Researcher: The target is a DUF6932 family protein from an unclassified Sphingomonas, possibly a single domain of it: MTGVSIAGQAMLRGEALAVPARMLLAPEPAPNMFASSPHVVRFAWLFEHLAWSPGRRALLERFAARIEAIRAQGVMPLCALIGGSFVGTGEAPNDLDALVIYRADAAPEAIAAALSMKIEGLDLRYVPEDADPILLIKMTCFFHTLYQGIDKGGGRGSILALFHDPTLAGAD

The starting minibinder is: KMSKEIKEFLQEFLDDFVEIFKDLFGDDVVITIDGDELITLDEMEELLSQIDDEQEFLDIFDYYFQQFWKENKNR

Predicted starting complex, target first:
């Protein structure tokens, strides 16, 4: 899939969409009333709404490829909190900042190896989904705040992108 | 290099993280590096507190966090 068809196919069928998540999404980066709240989206939404320039599309393609590479190494990305200038209105953000929540049963060294590759333009950080809830909340809030641009006045907003299989939406 | 605001935010996070991790797993939690060097949470905190580049801080924190969590999560 080229990142657009998952949400588009569900809408065309008129069924199986998770109405609360879709109803919370803005069609464009939110104004400052919702700027600090993570907007929950399916991954395809990013390509539909944040890929309006070639640079933005290239960053998203690299991000998607990196997520698939991590998956191929036995680490399962579940969702990503995306922030920084990428979730703003600029035509050519330099990078994409994200905290990736993942599941893995591999040894610590194998997980570290899978997660250590650096990709141009991607600033990815990682938290295991089986972290203690206090740590998960603290880490998520920390990166949410950092991504707001503390030293630039804050208020950039954030997106929580879900890596859901579209067939799972129909099982509900 | 980090602004003053970022440095203070990262340091407050680091202090809180170490306290939370100690509350969960004990004051004497260690990991083993390269098969023979033991690193404590306090030693990690001291190392990270000296870093003045945001990306370097986060890279090193990510590495140590994954090691500490995976080696201790079943205690």
């Amino acid at each position: 899939m080229t990142g657009v068809s998952i949400a588009g196919q569900a809408m065309l069928r008129g069924e199986a969409l998770a109405v609360p998540a879709r109803m919370l999404l803005a069609p464009e980066p939110a104004p400052n009333m919702f700027a600090s709240s993570p907007h929950v989206v399916r991954f395809a939404w990013l390509f539909e709404h944040l890929a309006w320039s070639p640079g933005r599309r290239a960053l998203l393609e690299r991000f998607a490829a990196r997520i698939e590479a991590i998956r191929a190494q036995g680490v399962m990305p579940l969702c990503a909190l995306i922030g920084g200038s990428f979730v703003g209105t600029g035509e050519a953000p330099n990078d994409l900042d994200a905290l990736v929540i993942y599941r893995a049963d591999a040894a610590p060294e194998a997980i570290a190896a899978a997660l250590s590759m650096k990709i141009e333009g991607l600033d990815l950080r990682y938290v295991p989904e089986d972290a203690d809830p206090i740590l998960l909340i603290k880490m998520t809030c920390f990166f949410h705040t950092l991504y707001q641009g503390i030293d630039k006045g804050g208020g950039r907003g954030s997106i929580l992108a879900l890596f859901h299989d579209p067939t799972l939406a129909g099982a509900d | 290099k980090m602004s003053k605001e970022i440095k203070e935010f990262l340091q407050e996070f680091l202090d809180d993280f170490v306290e939370i991790f100690k509350d969960l797993f004990g004051d004497d939690v260690v990991i083993t590096i390269d098969g023979d060097e033991l690193i404590t949470l306090d030693e990690m905190e001291e190392l990270l507190s000296q870093i003045d580049d945001e990306q370097e801080f986060l890279d090193i924190f990510d590495y140590y966090f994954q090691q500490f969590w995976k080696e201790n999560k079943n205690r």

Modeller: Every structure and binding effect here is a computational prediction, not a measurement.

Researcher: What happens to affinity when Phe17 to Trp is introduced into the binder?

Modeller: Predicted affinity falls, so the starting design remains the incumbent, our best so far. Either ring at this helix 1 position rests against the target's Leu135, but with Trp the binder's Ile6 loses contact with target Leu146. The larger ring may shift the helix without gaining a partner.

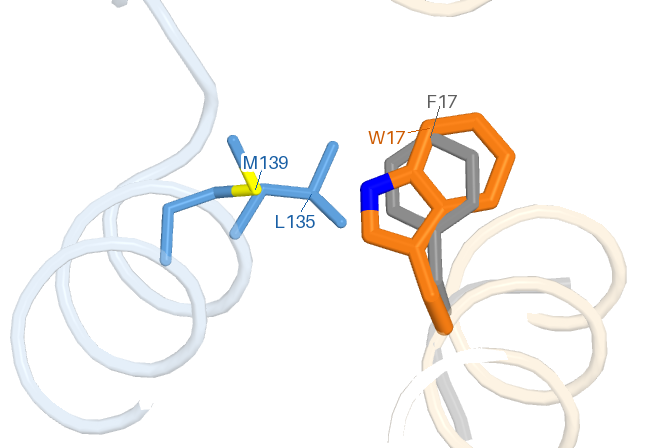
Binder Phe17 to Trp beside target Leu135 and Met139, with the old side chain gray, the new one orange and target residues blue. Only one of the repeated predictions is pictured each time, with dashes for its possible hydrogen bonds; the text counts only contacts that most of the models share.

Researcher: Do Gln66 to Lys and Lys70 to Arg, both in helix 3, favour binding or disfavour it?

Modeller: The pair is predicted to disfavour it and is dropped. Gln66 hydrogen-bonds to the target's Tyr102 and Tyr126 backbone, while Lys makes neither bond. Arg70 keeps target Pro108 but gives up Ile111 and the salt bridge to Asp130. Either substitution could be responsible.

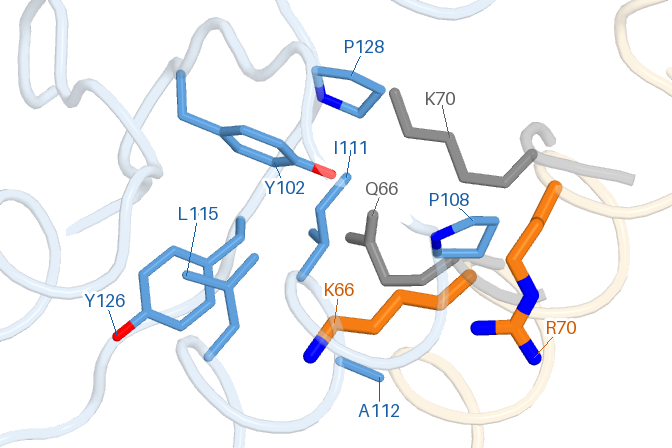
Gln66 to Lys and Lys70 to Arg, with target Tyr102, Pro108, Ile111 and Tyr126.

Researcher: Any binding penalty from Phe9 to Gln with Asp62 to Trp?

Modeller: Yes, a predicted penalty, so the incumbent stays. In helix 1, Phe9 covers the target's Phe142, Thr145, Leu146 and Ile150, a largely nonpolar patch that Gln only grazes. In helix 3, Trp62 trades a salt bridge to target Arg125 for broader packing that includes Met139 and Phe143. Their separate effects are unknown.

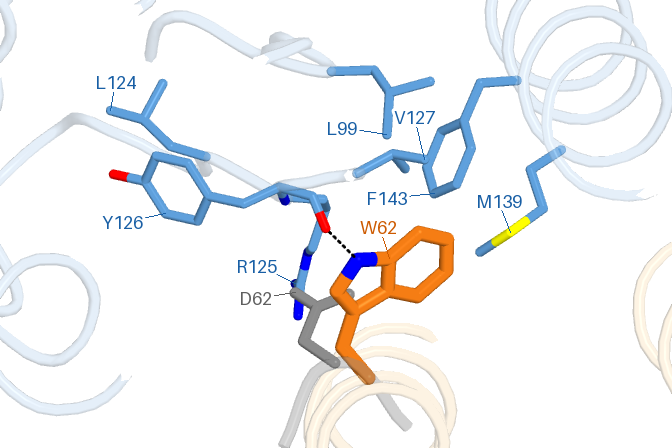
Asp62 to Trp among target Leu99, Arg125, Val127, Met139 and Phe143.

Researcher: Tell me whether Phe9 to Trp with Gln67 to Asn affects binding.

Modeller: It seems to: modelled binding weakens sharply, and both are discarded. Trp9 reaches the same target residues as Phe, though binder Ile6 loses target Leu146. In helix 3, Asn67 drops Gln's faint contact with target Pro108 and Ala112. These small changes don't explain so large a fall.

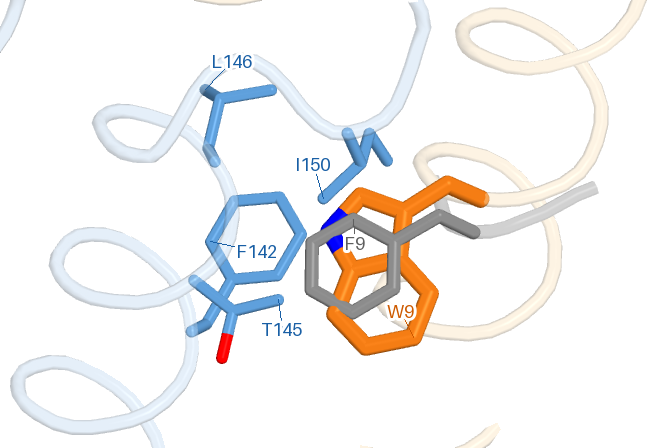
Phe9 to Trp against target Phe142, Thr145, Leu146 and Ile150.

Researcher: Compare the variant carrying Phe17 to Gly and Phe65 to Glu with the incumbent: which binds more tightly?

Modeller: The incumbent, by a wide predicted margin. The variant has no reliable docked position. Phe17's contact with target Leu135 goes, as does the ring that helix 3 lays on target Val127, Pro128 and Met139. Glycine can destabilise a helix and a charge suits nonpolar surfaces poorly, so either could contribute.

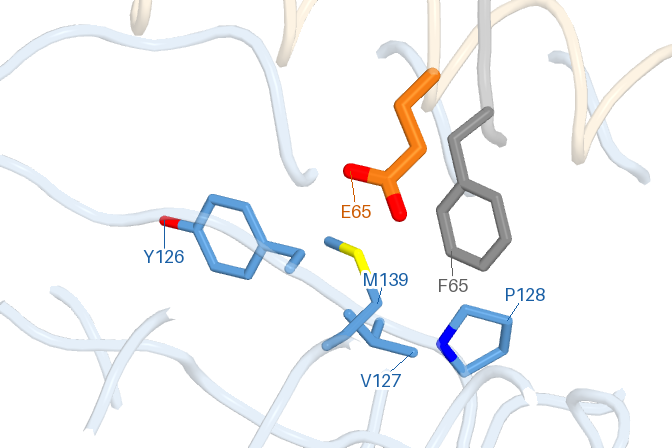
Phe65 to Glu near target Val127, Pro128 and Met139.

Researcher: What happens to affinity with Phe17 to Ser and Leu24 to Phe?

Modeller: Predicted affinity falls steeply, and neither is kept. Both original helix 1 residues lean on the target's Leu135, and Leu24 also meets its Asp132. The new complex is too uncertain to assign contacts. Ser may leave a gap, or Phe may crowd the site.

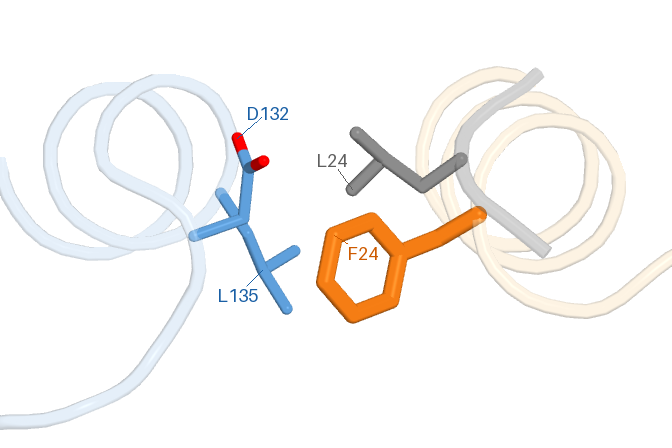
Leu24 to Phe beside target Asp132 and Leu135.

Researcher: Does Gln66 to Glu favour binding or disfavour it?

Modeller: It disfavours predicted binding, leaving the incumbent in place. Glu loses the hydrogen bonds to target Tyr102 and the Tyr126 backbone, and merely brushes Ile111. Glu and Gln are similar in size, so I infer that the negative charge, with no hydrogen to donate, suits this spot poorly.

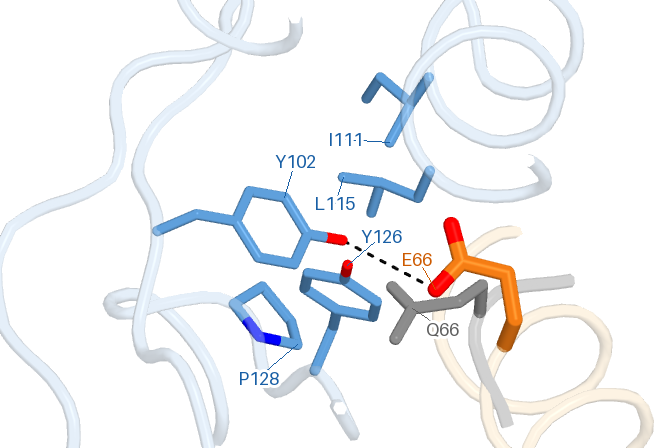
Gln66 to Glu with target Tyr102, Ile111 and Tyr126.

Researcher: Any binding penalty from Ser3 to Arg with Ile20 to Ala?

Modeller: Yes, a heavy one in the prediction, so both go. Ser3, in the opening loop, hydrogen-bonds to target Asp151, while Ile20 in helix 1 nestles against target Ile134, Leu135 and Lys138. Ala offers much less nonpolar surface, but with no trustworthy arrangement for the variant, I can't apportion blame.

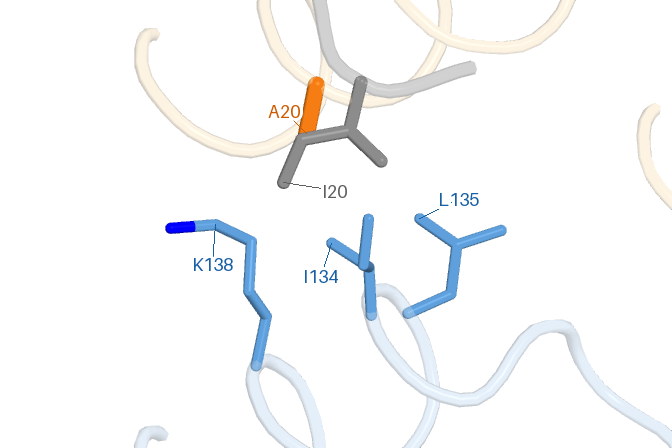
Ile20 to Ala near target Ile134, Leu135 and Lys138.

Researcher: Tell me whether Gln55 to Trp affects binding.

Modeller: It seems to: computed binding weakens greatly, and the incumbent stands. Gln55, in helix 3, only skims target Arg125, whereas Trp lies against target Lys118. Binder Ser3 and Trp69 also lose packing contacts far away, suggesting that a bulky ring at this charged patch disturbs how the whole binder sits.

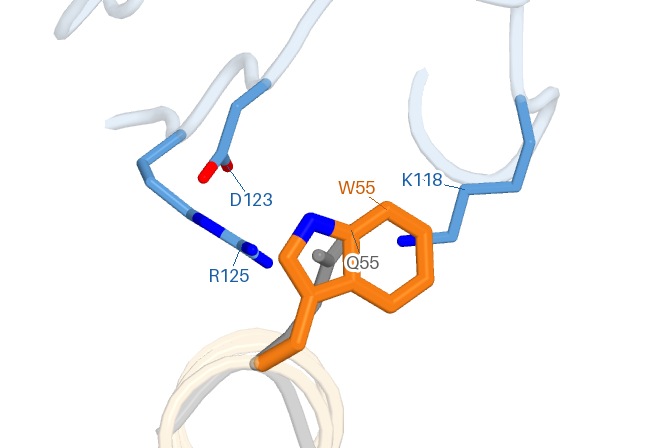
Gln55 to Trp among target Lys118, Asp123 and Arg125.

Researcher: Which binds more tightly, the incumbent or a variant with Gln66 to Asn and Lys70 to Leu?

Modeller: The variant, by a large predicted margin, and it becomes the incumbent. Asn66 keeps the hydrogen bonds to target Tyr102 and the Tyr126 backbone. Leu70 gives up the salt bridge to target Asp130 but still sits on Pro108 and Ile111, natural partners for a nonpolar side chain. Binder Gln55 gains a backbone hydrogen bond to target Arg125, and binder Phe65 reaches target Leu135. Helix 3 may seat more closely, though neither substitution can take sole credit.

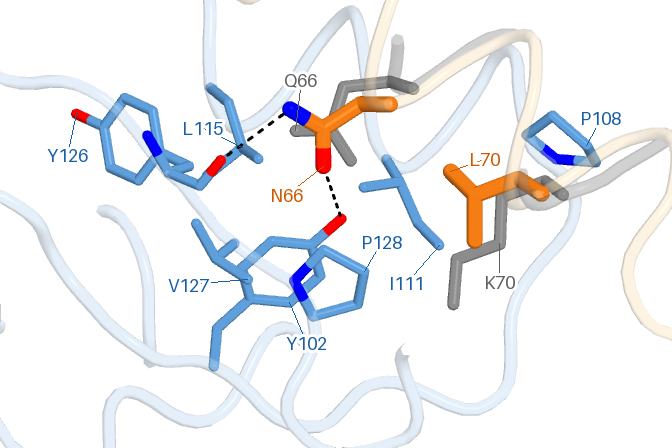
Gln66 to Asn and Lys70 to Leu, with target Tyr102, Pro108, Ile111 and Tyr126.

Researcher: What happens to affinity when Gln55 to Glu is added?

Modeller: Predicted affinity holds about steady, so Gln stays. Glu keeps the backbone hydrogen bond to target Arg125 and forms a salt bridge with it, but also lies near the target's acidic Asp97 and Asp123. Attraction and repulsion plausibly cancel.

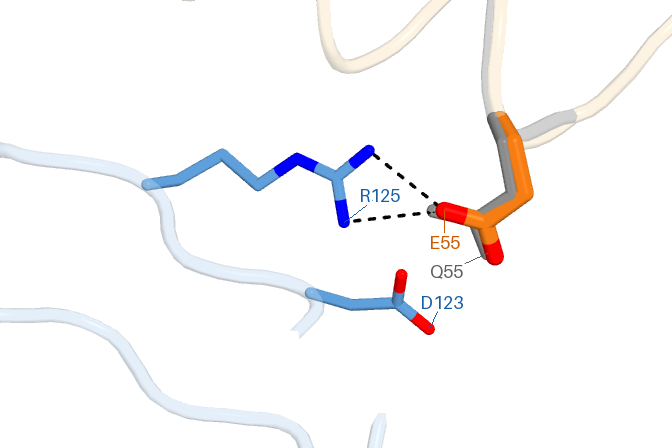
Gln55 to Glu beside target Asp123 and Arg125.

Researcher: Do Phe21 to Tyr and Asn66 to Tyr favour binding or disfavour it?

Modeller: They strongly disfavour it in the model and are set aside. Tyr21, in helix 1, meets target Leu135 just as Phe does. Tyr66 abandons the target's Tyr102 and Tyr126 for Ile111 and the Pro108 backbone, and binder Gln55 and Leu58 lose their hold on target Arg125. Bulk at 66 may displace helix 3, but this trial doesn't isolate it.

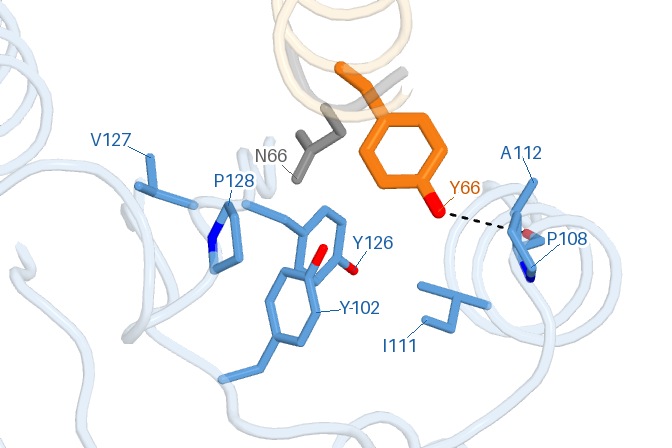
Asn66 to Tyr with target Tyr102, Pro108, Ile111 and Tyr126.

Researcher: Any binding penalty from Asp62 to Glu?

Modeller: Yes, a penalty is predicted, so Asp remains. Both hydrogen-bond to the target's Tyr126 backbone, and Glu adds a salt bridge to Arg125 that the incumbent's Asp lacks. However, binder Leu58 loses contact with that arginine, and binder Gln55 loses its backbone bond to it. The extra bridge apparently doesn't repay the rearrangement.

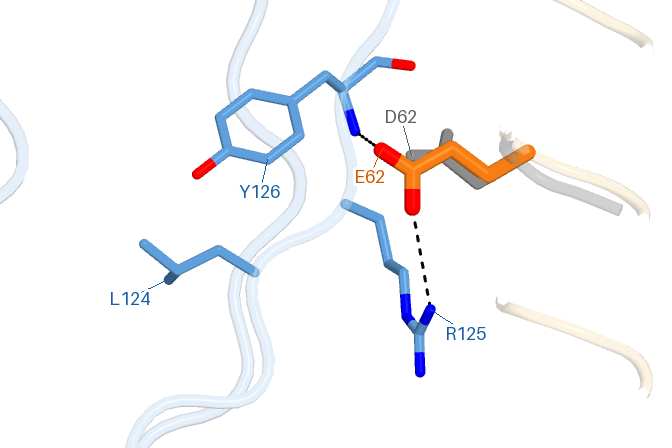
Asp62 to Glu beside target Arg125 and Tyr126.

Researcher: Tell me whether Phe21 to Ile with Asp62 to Met affects binding.

Modeller: It doesn't appear to in the prediction, and the incumbent is retained. Ile21 still touches target Leu135. Met62 exchanges the bond to the target's Tyr126 backbone for packing on Met139 and Phe143. Nonpolar contact may replace polar contact here, unless the two substitutions offset each other.

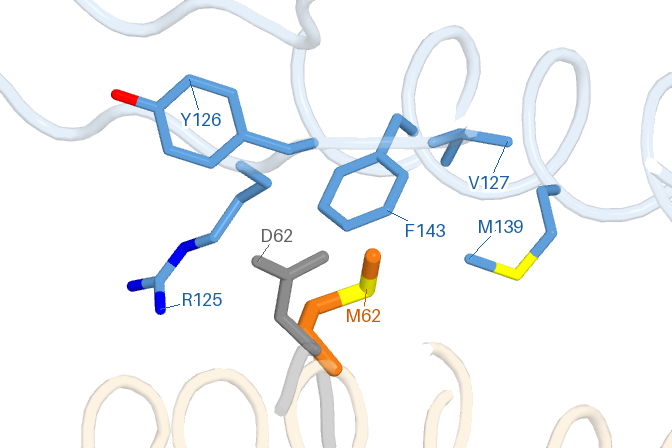
Asp62 to Met among target Arg125, Tyr126, Met139 and Phe143.

Researcher: Compare Leu58 to Asp plus Asp62 to Phe with the incumbent: which binds more tightly?

Modeller: The incumbent is expected to, by far. Leu58, in helix 3, lies against target Arg125, Phe142, Phe143 and Leu146. Asp swaps that packing for a salt bridge to Arg125 and a hydrogen bond to target Tyr147. Phe62 touches target Leu99, Arg125 and Met139 but loses the Tyr126 backbone bond. Uncovering the nonpolar patch is a plausible cost, though Phe62 may share the blame.

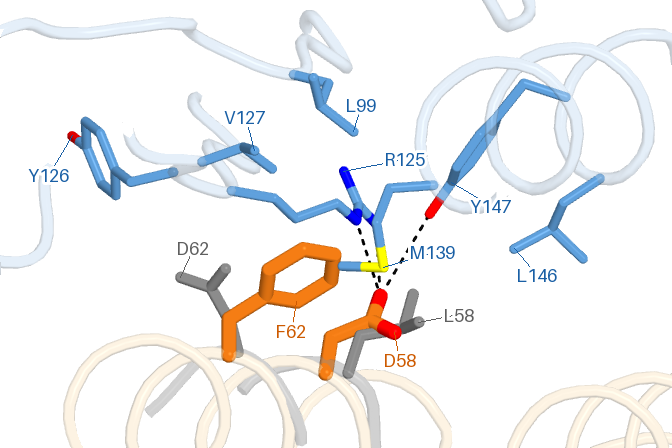
Leu58 to Asp and Asp62 to Phe, with target Leu99, Arg125, Met139, Leu146 and Tyr147.

Researcher: What happens to affinity with Asn66 to Ser?

Modeller: Computed affinity falls sharply, so Asn is kept. Ser makes no lasting contact, forfeiting the bonds to target Tyr102 and Tyr126, and binder Asp62 loses its own bond to the Tyr126 backbone. Ser is probably too short to engage this site.

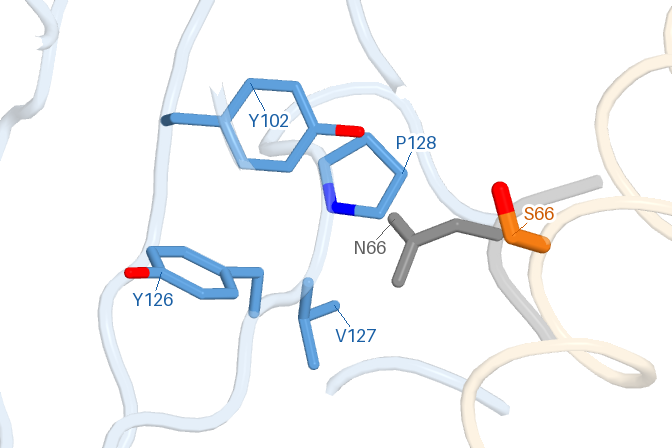
Asn66 to Ser near target Tyr102 and Tyr126.

Researcher: Does Asn66 to Leu favour binding or disfavour it?

Modeller: Neither, the prediction suggests, and the incumbent carries on. Leu also gives up Asn's hydrogen bonds, but settles against target Ala112. Those bonds therefore look replaceable: a medium-sized, uncharged side chain may compensate by packing, which Ser fails to do.

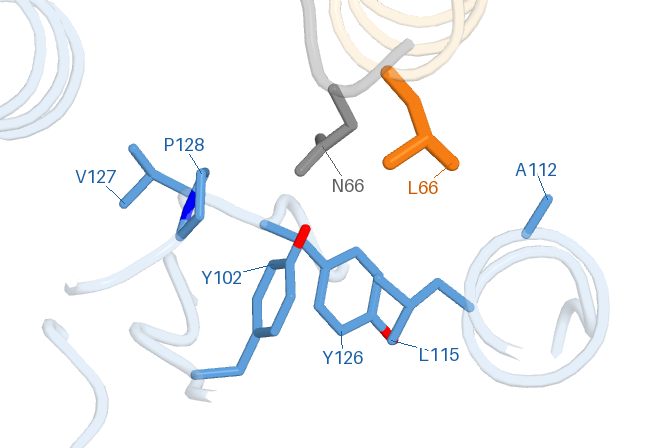
Asn66 to Leu with target Tyr102, Ala112 and Tyr126.

Researcher: Any binding penalty from Phe13 to Asn?

Modeller: None; it's a predicted bonus, and this variant becomes the incumbent. In helix 1, Phe13 rests on target Lys138, Met139 and Phe142. Asn leaves Met139, keeps Phe142 and hydrogen-bonds to Lys138. Binder Phe17 and Phe61 now reach target Phe142 too, so the smaller residue may let neighbouring rings close in.

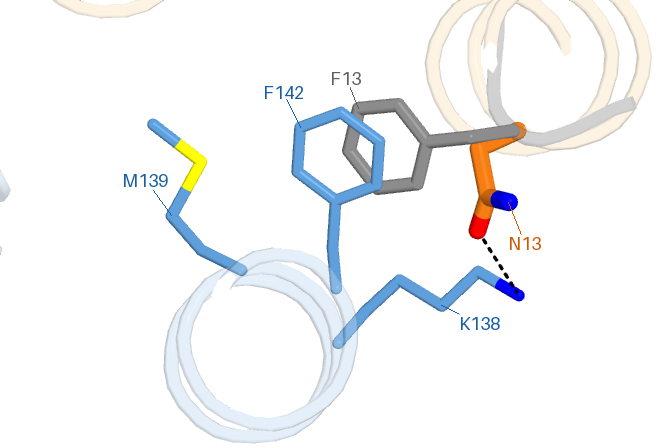
Phe13 to Asn beside target Lys138, Met139 and Phe142.

Researcher: Which design is best overall, and what does this target want from a binder?

Modeller: The best carries Phe13 to Asn, Gln66 to Asn and Lys70 to Leu. It is predicted to bind far better than the start, with a confidently modelled interface: KMSKEIKEFLQENLDDFVEIFKDLFGDDVVITIDGDELITLDEMEELLSQIDDEQEFLDIFDYYFNQFWLENKNR

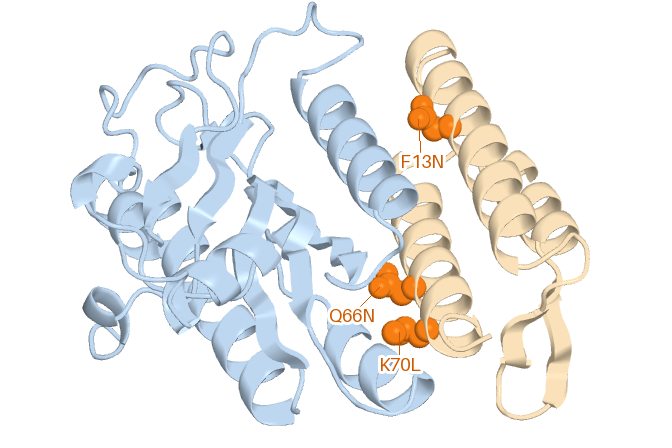
The whole final complex, with the target pale blue, the binder pale orange and side chains that differ from the start as orange spheres.

Modeller: The predictions favour nonpolar side chains from helices 1 and 3 covering the target's Leu135, Met139, Phe142 and Leu146. Binder Phe9, Phe17, Ile20, Leu58 and Phe65 supply much of that cover, though most were changed only in pairs. Phe61 and Trp69 add to it but are untested.

At binder position 13, they favour small, polar Asn beside target Lys138. At 66 they favour Asn, bonding to target Tyr102 and the Tyr126 backbone, or equally Leu, with Leu70 alongside on target Pro108 and Ile111. Near target Arg125, Gln or Glu suits binder position 55, and Asp is preferred to Glu at 62.

They argue against Trp at 17 or 55, Ser or Glu at 66, and, less certainly, charges in place of the nonpolar residues at 58 and 65. An added salt bridge or a larger ring brings no predicted gain in these trials, and often comes with contacts lost elsewhere.